# Nanobody variants against a Bacteroidota NUDIX protein

A helical proline lies at the heart of this site on a NUDIX domain-containing protein from Bacteroidota, with hydrophobic side chains around it and a phenylalanine-rich loop nearby. The binder is a nanobody (VHH). Every structure and binding outcome here is computed, and nothing has been measured.

Target sequence: MERAPQFNVRVYGLLIDSARRVLVSDEFIRGAYFTKFPGGGLEFGEGTRDCLKREFMEETGLDVQIGSHIYTTDFFQISAFNNKDQIISIYYFVHAAEPVNLVTHHVPFAFEPWQVADNNGTAEAFRWIGWDELTVDTVSLPIDKVVVSIVTSGQVTLPWE

Starting nanobody: EVQLLESGGGEVQPGGSLRLSCAASGFTISPYFMSWYRQAPGKQREWVSTIYRNGNTLYAESVKGRFTISRDNAKNTLYLQMSSLRAEDTAVYYCATLGPASDDDDPSGYIFYWGQGTLVTVKP

Computed backbone of the complex, before any changes:
């Protein structure tokens, strides 16, 4: 029979460098394009900060330090049809030793045709966004737009303050 | 079943106004954020505006000051009041909500629900 509803906890990070640039991930996921912050699902047996370190290592190869908490989602969104799980998303500031050794691009969604040919596949490319250019348009998901609004409106202490 | 049905599109002169509606059925919109998107011919679908549970609103820079998103929870309806319309506003407009995906294989954790769209044409 169908399994019981579960919480799916996801942890994301705003990695900001000394030039006040924030790292975003351009992703192709199941036929759709998203710009979002790096991160992923919490696994049983790890804390949220450990999760975010693990996700950054897996996605970027960077050994990062987790800074202060920014936001945890406090609203409910209806699950997809036939799904029972509820998503909780948790956001932190993130720091990495410089120079940051990561391949990045200057154009959105810098994918080769074969990376996006399979609608069941995924692809990922990273970009730096200057802090003065970061707006709610920069990111795709409404939850990420809330985070951008929080960090650009003086609601939280920024890492260089 | 969850359905979003847009209406109110049509042809308009530059500088004109239109009010789009999105009637939701199969769920109650009040606890969720609701969004408008648009897609011009030959372009990718782009975000226009979102209204959040607490009533806060966000707008794309291209429409800020000209478009107003609102909702009527009693009518389960989302609105987009468009004014000072320009040729670049010509597009199919979609009502959307973004729900968490509970499929274990979905790394984004979210899935879009879309309406059918309503065409807005701003004459040259």

Residues are numbered sequentially along each chain, not by an antibody scheme. Each step changes the reference, meaning the best design so far, and is compared with it.

## CDR1 and CDR3 along the target loop

Step 1 makes Y32I in CDR1, which is predicted to give a better binder than the starting design. The tyrosine lies against target Q77 and I78, while the smaller isoleucine keeps only Q77. These contacts do not explain the gain. The I32 variant becomes the reference.

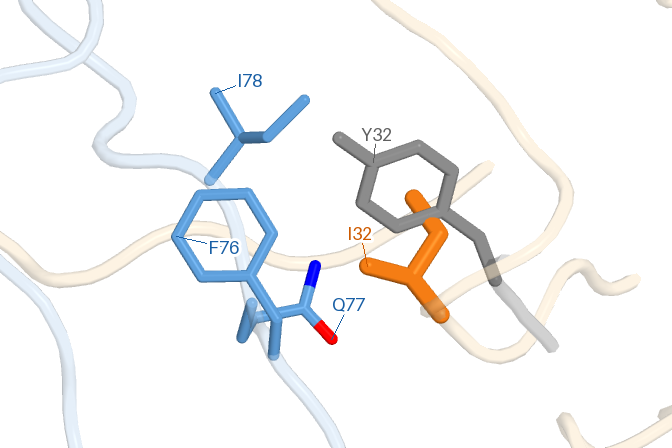
Y32I beside target F76, Q77 and I78, with the old side chain gray, the new one orange and target residues blue. Only one of the repeated predictions is pictured each time, with dashes for its possible hydrogen bonds; a bond that most other predictions lack is treated as absent in the text.

In step 2, P100R and S102T in CDR3 together weaken predicted binding. Binder P100 rests on target S79 and I87, whereas arginine brings a positive charge close to target R10. Binder S102 has no stable partner, and threonine only grazes target N8. Binder L98 also loses target P142. Charge repulsion is a plausible cause, though neither change is tested alone. Both are dropped.

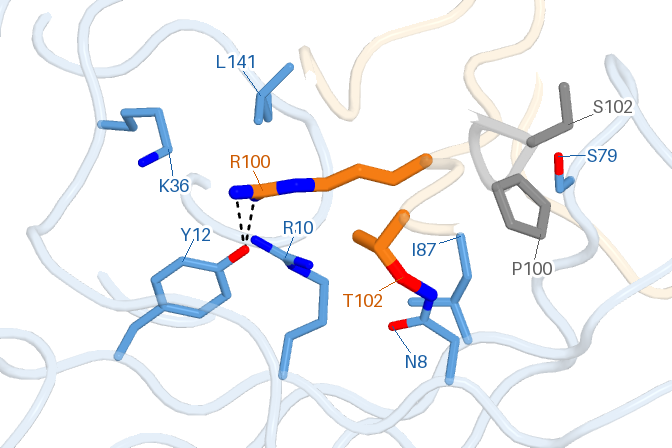
P100R and S102T with target residues including N8, R10, S79 and I87.

## CDR2 between helix and loop

For the Y52D variant of step 3, the interface is predicted to bind far worse. In CDR2, Y52 covers target P142 and V146 and hydrogen-bonds to the P142 backbone. With aspartate, the nanobody cannot be placed reliably, so there are no new contacts to read. A carboxylate is probably costly to bury against this nonpolar patch. The reference keeps Y52.

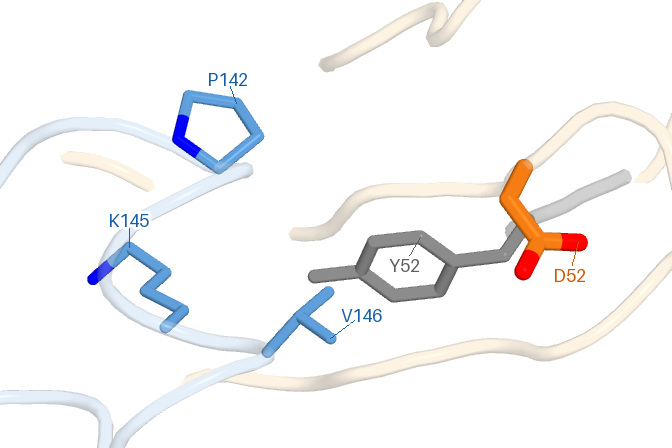
Y52D with target P142, K145 and V146.

Step 4, R53S, likely favors complex formation. The CDR2 arginine holds no consistent contact, while serine hydrogen-bonds to the backbone of target F76. Its neighbors Y52 and N54 now settle against target F75, and framework W47 meets target D137. A short polar side chain may let CDR2 sit closer to the loop. S53 joins I32 in the reference.

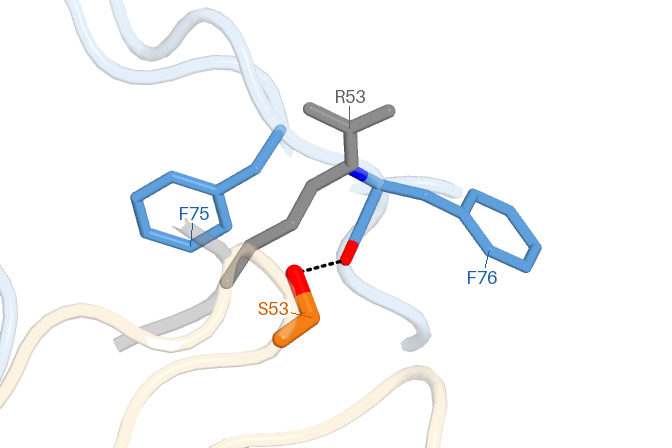
R53S with target F75 and F76.

## Around the target loop

Step 5, I32Y, restores the CDR1 tyrosine and gives a binder predicted to be about equivalent to the reference. Isoleucine now only brushes target Q77 and I78, whereas tyrosine leans on I78 and hydrogen-bonds to target N83. The nanobody shifts, bringing its A101 onto target F81, its S102 into a hydrogen bond with target N82 and its D106 into a salt bridge with target R30. The added contacts bring no clear advantage, and I32 stays.

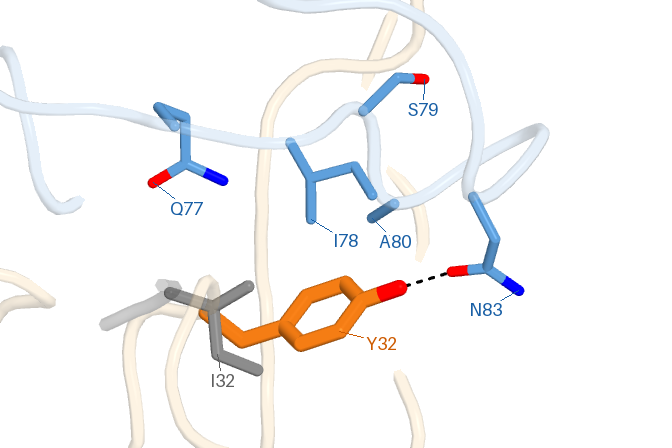
I32Y with target Q77, I78, S79, A80 and N83.

Step 6 pairs I32Y with A101P in CDR3 and has no appreciable effect on predicted binding. Tyrosine again reaches target I78 and N83. Binder A101 skims target R30 and F81, while proline sits against F81 and N82. In the shifted pose, binder Y110 gains target I29 and binder L98 loses target P142. The rigid proline seems tolerated here, but neither change is kept.

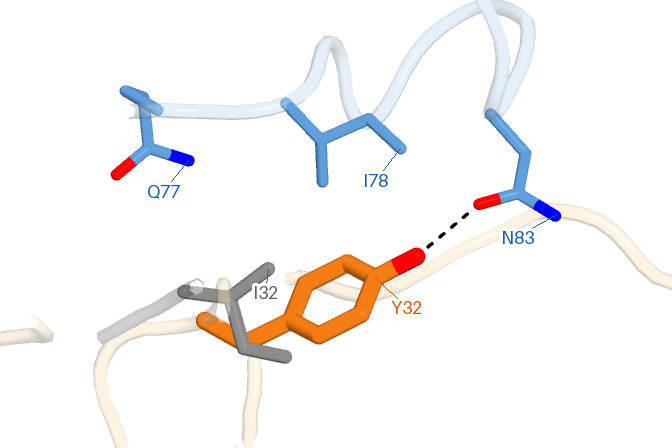
I32Y with target Q77, I78 and N83.

With I32S in step 7, the modelled interface binds about the same. The pose moves, and isoleucine's light touch on target Q77 and I78 becomes a light touch on Q77 alone. Aromatic, branched and small polar residues fare alike, suggesting that this reference depends little on position 32. It retains I32.

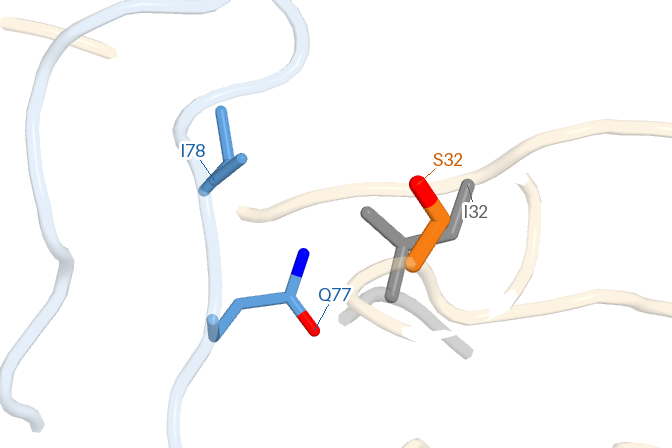
I32S with target Q77 and I78.

Step 8 combines S53Y in CDR2 with P100K in CDR3 and likely disfavors complex formation. Tyrosine trades serine's bond to the target F76 backbone for a hydrogen bond to target D74 and packing against D74 and F75. Lysine replaces proline's contact on target F81 with a positive charge near target R10. As the pose shifts, binder Y52 and N54 leave target F75 and binder L98 leaves target P142, although binder F112 gains target L141. The parallel with step 2 suggests repulsion, but the disturbed CDR2 could also be responsible. Both changes are dropped.

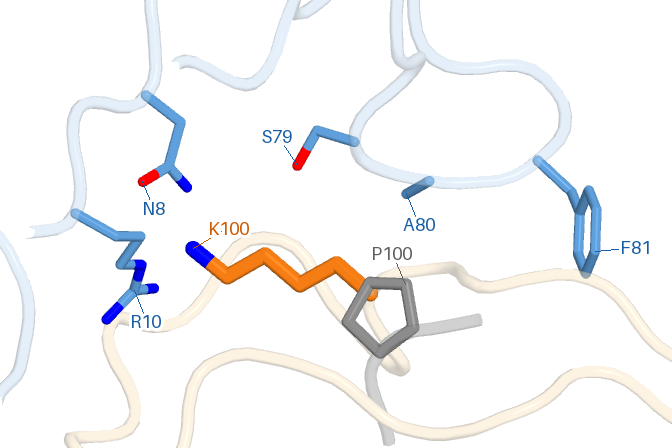
P100K with target N8, R10, S79, A80 and F81.

## The polar stretch of CDR3

In step 9, S102A and D105G yield a binder expected to match the reference. Serine has no lasting contact, and alanine just reaches target N82. Binder D105 uses its backbone to hydrogen-bond to target R10, while glycine holds no steady contact. That bond appears dispensable, and the reference stands.

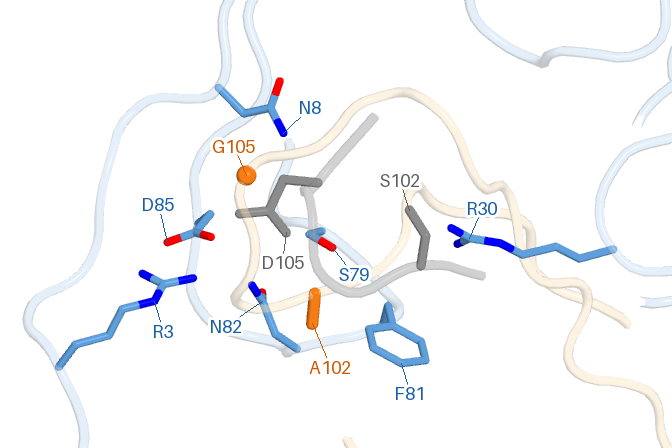
D105G and S102A with target residues including N8, R30, F81 and N82.

Step 10, D105T, has essentially no effect on computed binding. The backbone bond to target R10 is lost again, and threonine finds no regular partner. This single change supports the view that neither the bond nor the negative charge contributes much here. D105 stays.

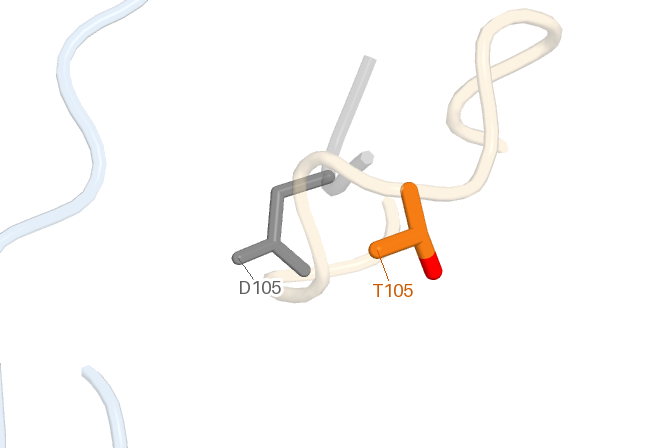
D105T, with the old binder laid onto the new pose and no target residue close enough to draw.

## Against the target helix

For Y52V in step 11, the interface is predicted to bind much as before. Valine keeps target F75 but gives up the tyrosine's packing on target P142 and V146 and its bond to the P142 backbone. The nanobody repositions so that its T50 meets target P142, its D106 pairs with target R30 and its Y110 lies on target I29. These contacts may compensate. Set beside Y52D, this suggests that nonpolar character matters more than the ring or hydroxyl. Y52 is retained.

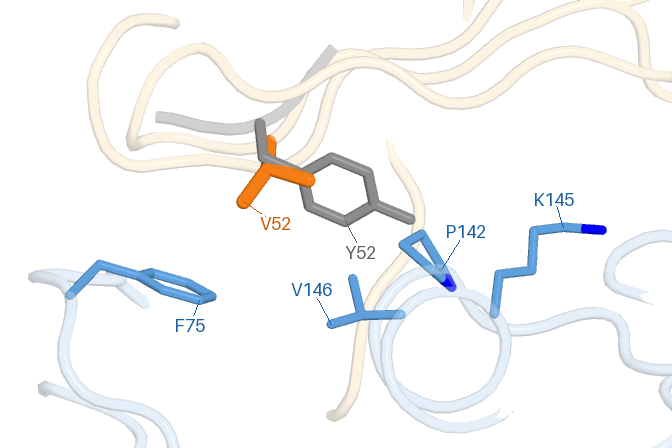
Y52V with target F75, P142, K145 and V146.

Step 12, L58K in CDR2 with F112Y in CDR3, likely disfavors complex formation strongly. In the reference, L58 lies along target K145 and F112 against target F34, but the variant has no trustworthy pose. Lysine could be repelled by K145, or the added tyrosine hydroxyl could be hard to accommodate. The two effects cannot be separated, and neither change is kept.

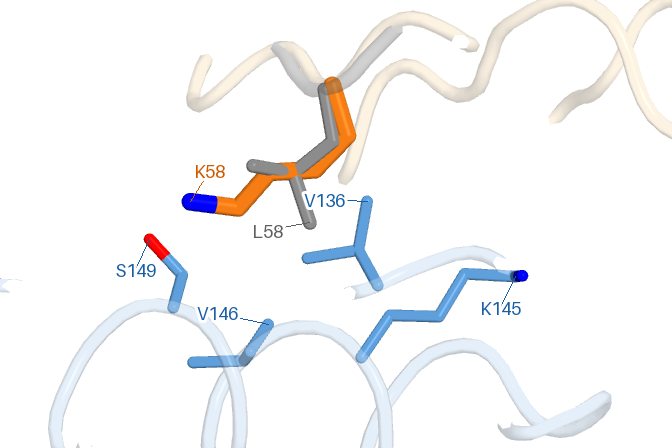
L58K laid onto the earlier design's pose, with target V136, K145, V146 and S149.

Step 13 makes L98F and G109A in CDR3, and the binder is predicted to be roughly as good as the reference. Phenylalanine rests on target P142 just as leucine does, so either hydrophobic side chain seems to serve. Glycine's faint contact with target I29 disappears with alanine. The reference is unchanged.

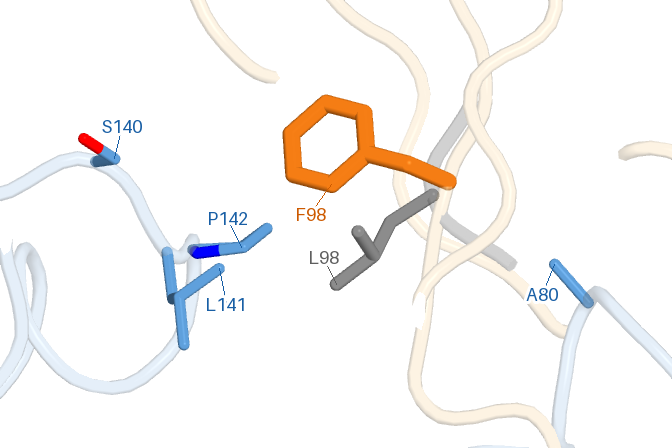
L98F with target A80, S140, L141 and P142.

## Where the CDRs meet the loop and strands

In step 14, I32Y with P100A greatly improves predicted binding. Tyrosine replaces isoleucine's glancing contacts with packing on target I78 and a hydrogen bond to target N83. Where proline touches target F81, alanine nestles against target Q77 and I87 and forms backbone-to-backbone hydrogen bonds with target I78 and A80.

The pose shifts as well. Binder D106 forms a salt bridge with target R30, and binder P107 meets target I29. Binder W47 and F112 lose target D137 and F34 respectively, and binder E61 comes near the like charge of D137.

I32Y alone makes no clear difference on this same reference (step 5), so the gain points to P100A, possibly in cooperation with Y32. Unlike proline, alanine has a backbone NH to donate, which probably helps CDR3 pair with the target loop. Both changes enter the reference.

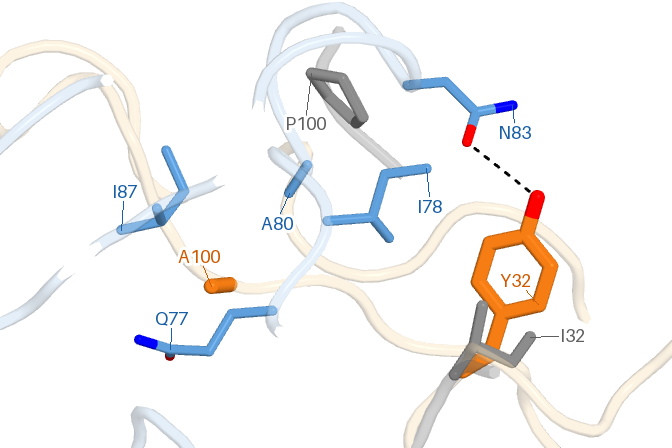
P100A and I32Y, with the old binder laid onto the new pose, beside target Q77, I78, A80, N83 and I87.

With F33L in CDR1 and N54W in CDR2, the interface in step 15 is predicted to bind far worse. Binder F33 spans target F75, Q77, P142 and I143, while leucine keeps only F75 and P142. Tryptophan lies on target F75, as asparagine does. In the altered pose, binder Y32 and S53 lose their hydrogen bonds and binder L58 leaves target V146. New contacts from binder L98, A100 and F112 to target I143, S79 and L141 respectively do not make up for this. Losing a ring that bridges loop and helix may be the cause, but so may the bulk of tryptophan. Both changes are dropped.

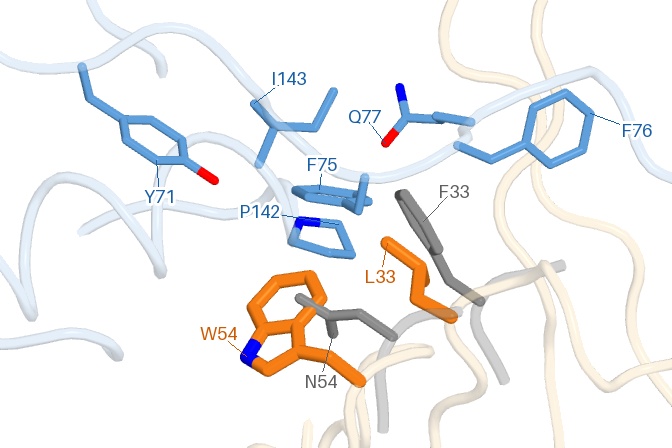
F33L and N54W with target residues including F75, Q77, P142 and I143.

Step 16, A101L in CDR3, likely disfavors complex formation. Alanine lightly touches target R10, Y12, A80 and I87, whereas leucine finds no settled contact. The pose moves, binder A100 loses target Q77, and binder E61 loses its backbone bond to target D137 along with the nearby like charge. Binder W47 and F112 regain target D137 and F34. Leucine may be too large for this arrangement of CDR3, while the compact proline of step 6 is tolerated in a different one. A101 stays.

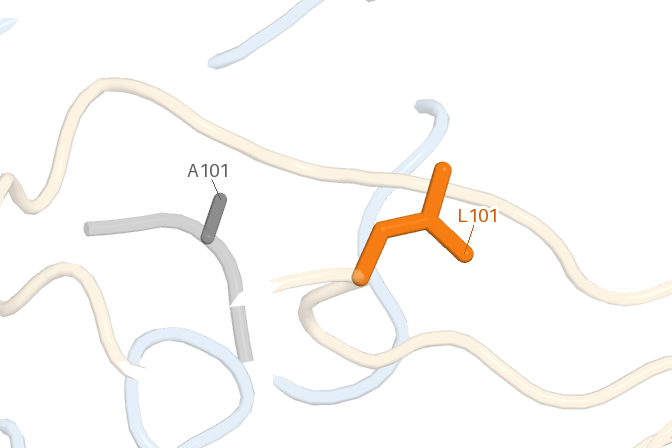
A101L, with the old binder laid onto the new pose and no target residue close enough to draw.

## The whole interface

The best design overall comes from step 14 and is predicted to bind far better than the start, with a confidently modelled interface. Because position 32 returns to tyrosine, it differs from the start only by R53S and P100A.

Final nanobody: EVQLLESGGGEVQPGGSLRLSCAASGFTISPYFMSWYRQAPGKQREWVSTIYSNGNTLYAESVKGRFTISRDNAKNTLYLQMSSLRAEDTAVYYCATLGAASDDDDPSGYIFYWGQGTLVTVKP

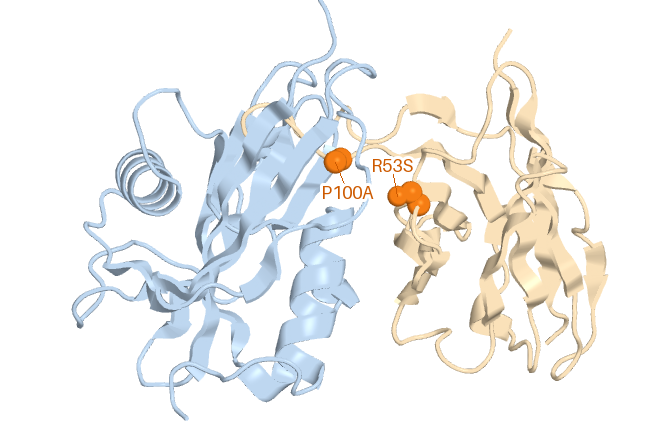
The final complex, with the target pale blue, the binder pale orange and side chains that differ from the start as orange spheres.

The predictions favor hydrophobic cover over target F75 and the helix around P142, supplied by binder F33, Y52, L58, L98 and Y110. Valine is tolerated at binder position 52 and phenylalanine at 98. F33 and L58 are prudent to keep, although the evidence for each comes from paired changes.

Along the target loop from F76 to A80, the predictions favor small binder residues that allow hydrogen bonds to the target backbone: serine at 53 and alanine at 100, with a compact neighbor at 101. Binder D104 and D106 complement target R10 and R30 in the final model, though neither is varied. Binder positions 32 and 105 accept several side chains while P100 is present, but A100 is seen only alongside Y32.

The predictions argue against aspartate at binder position 52 and leucine at 101 beside A100. They also disfavor the pairs L58K with F112Y and F33L with N54W, as well as both variants that put a positive charge at binder position 100, near target R10.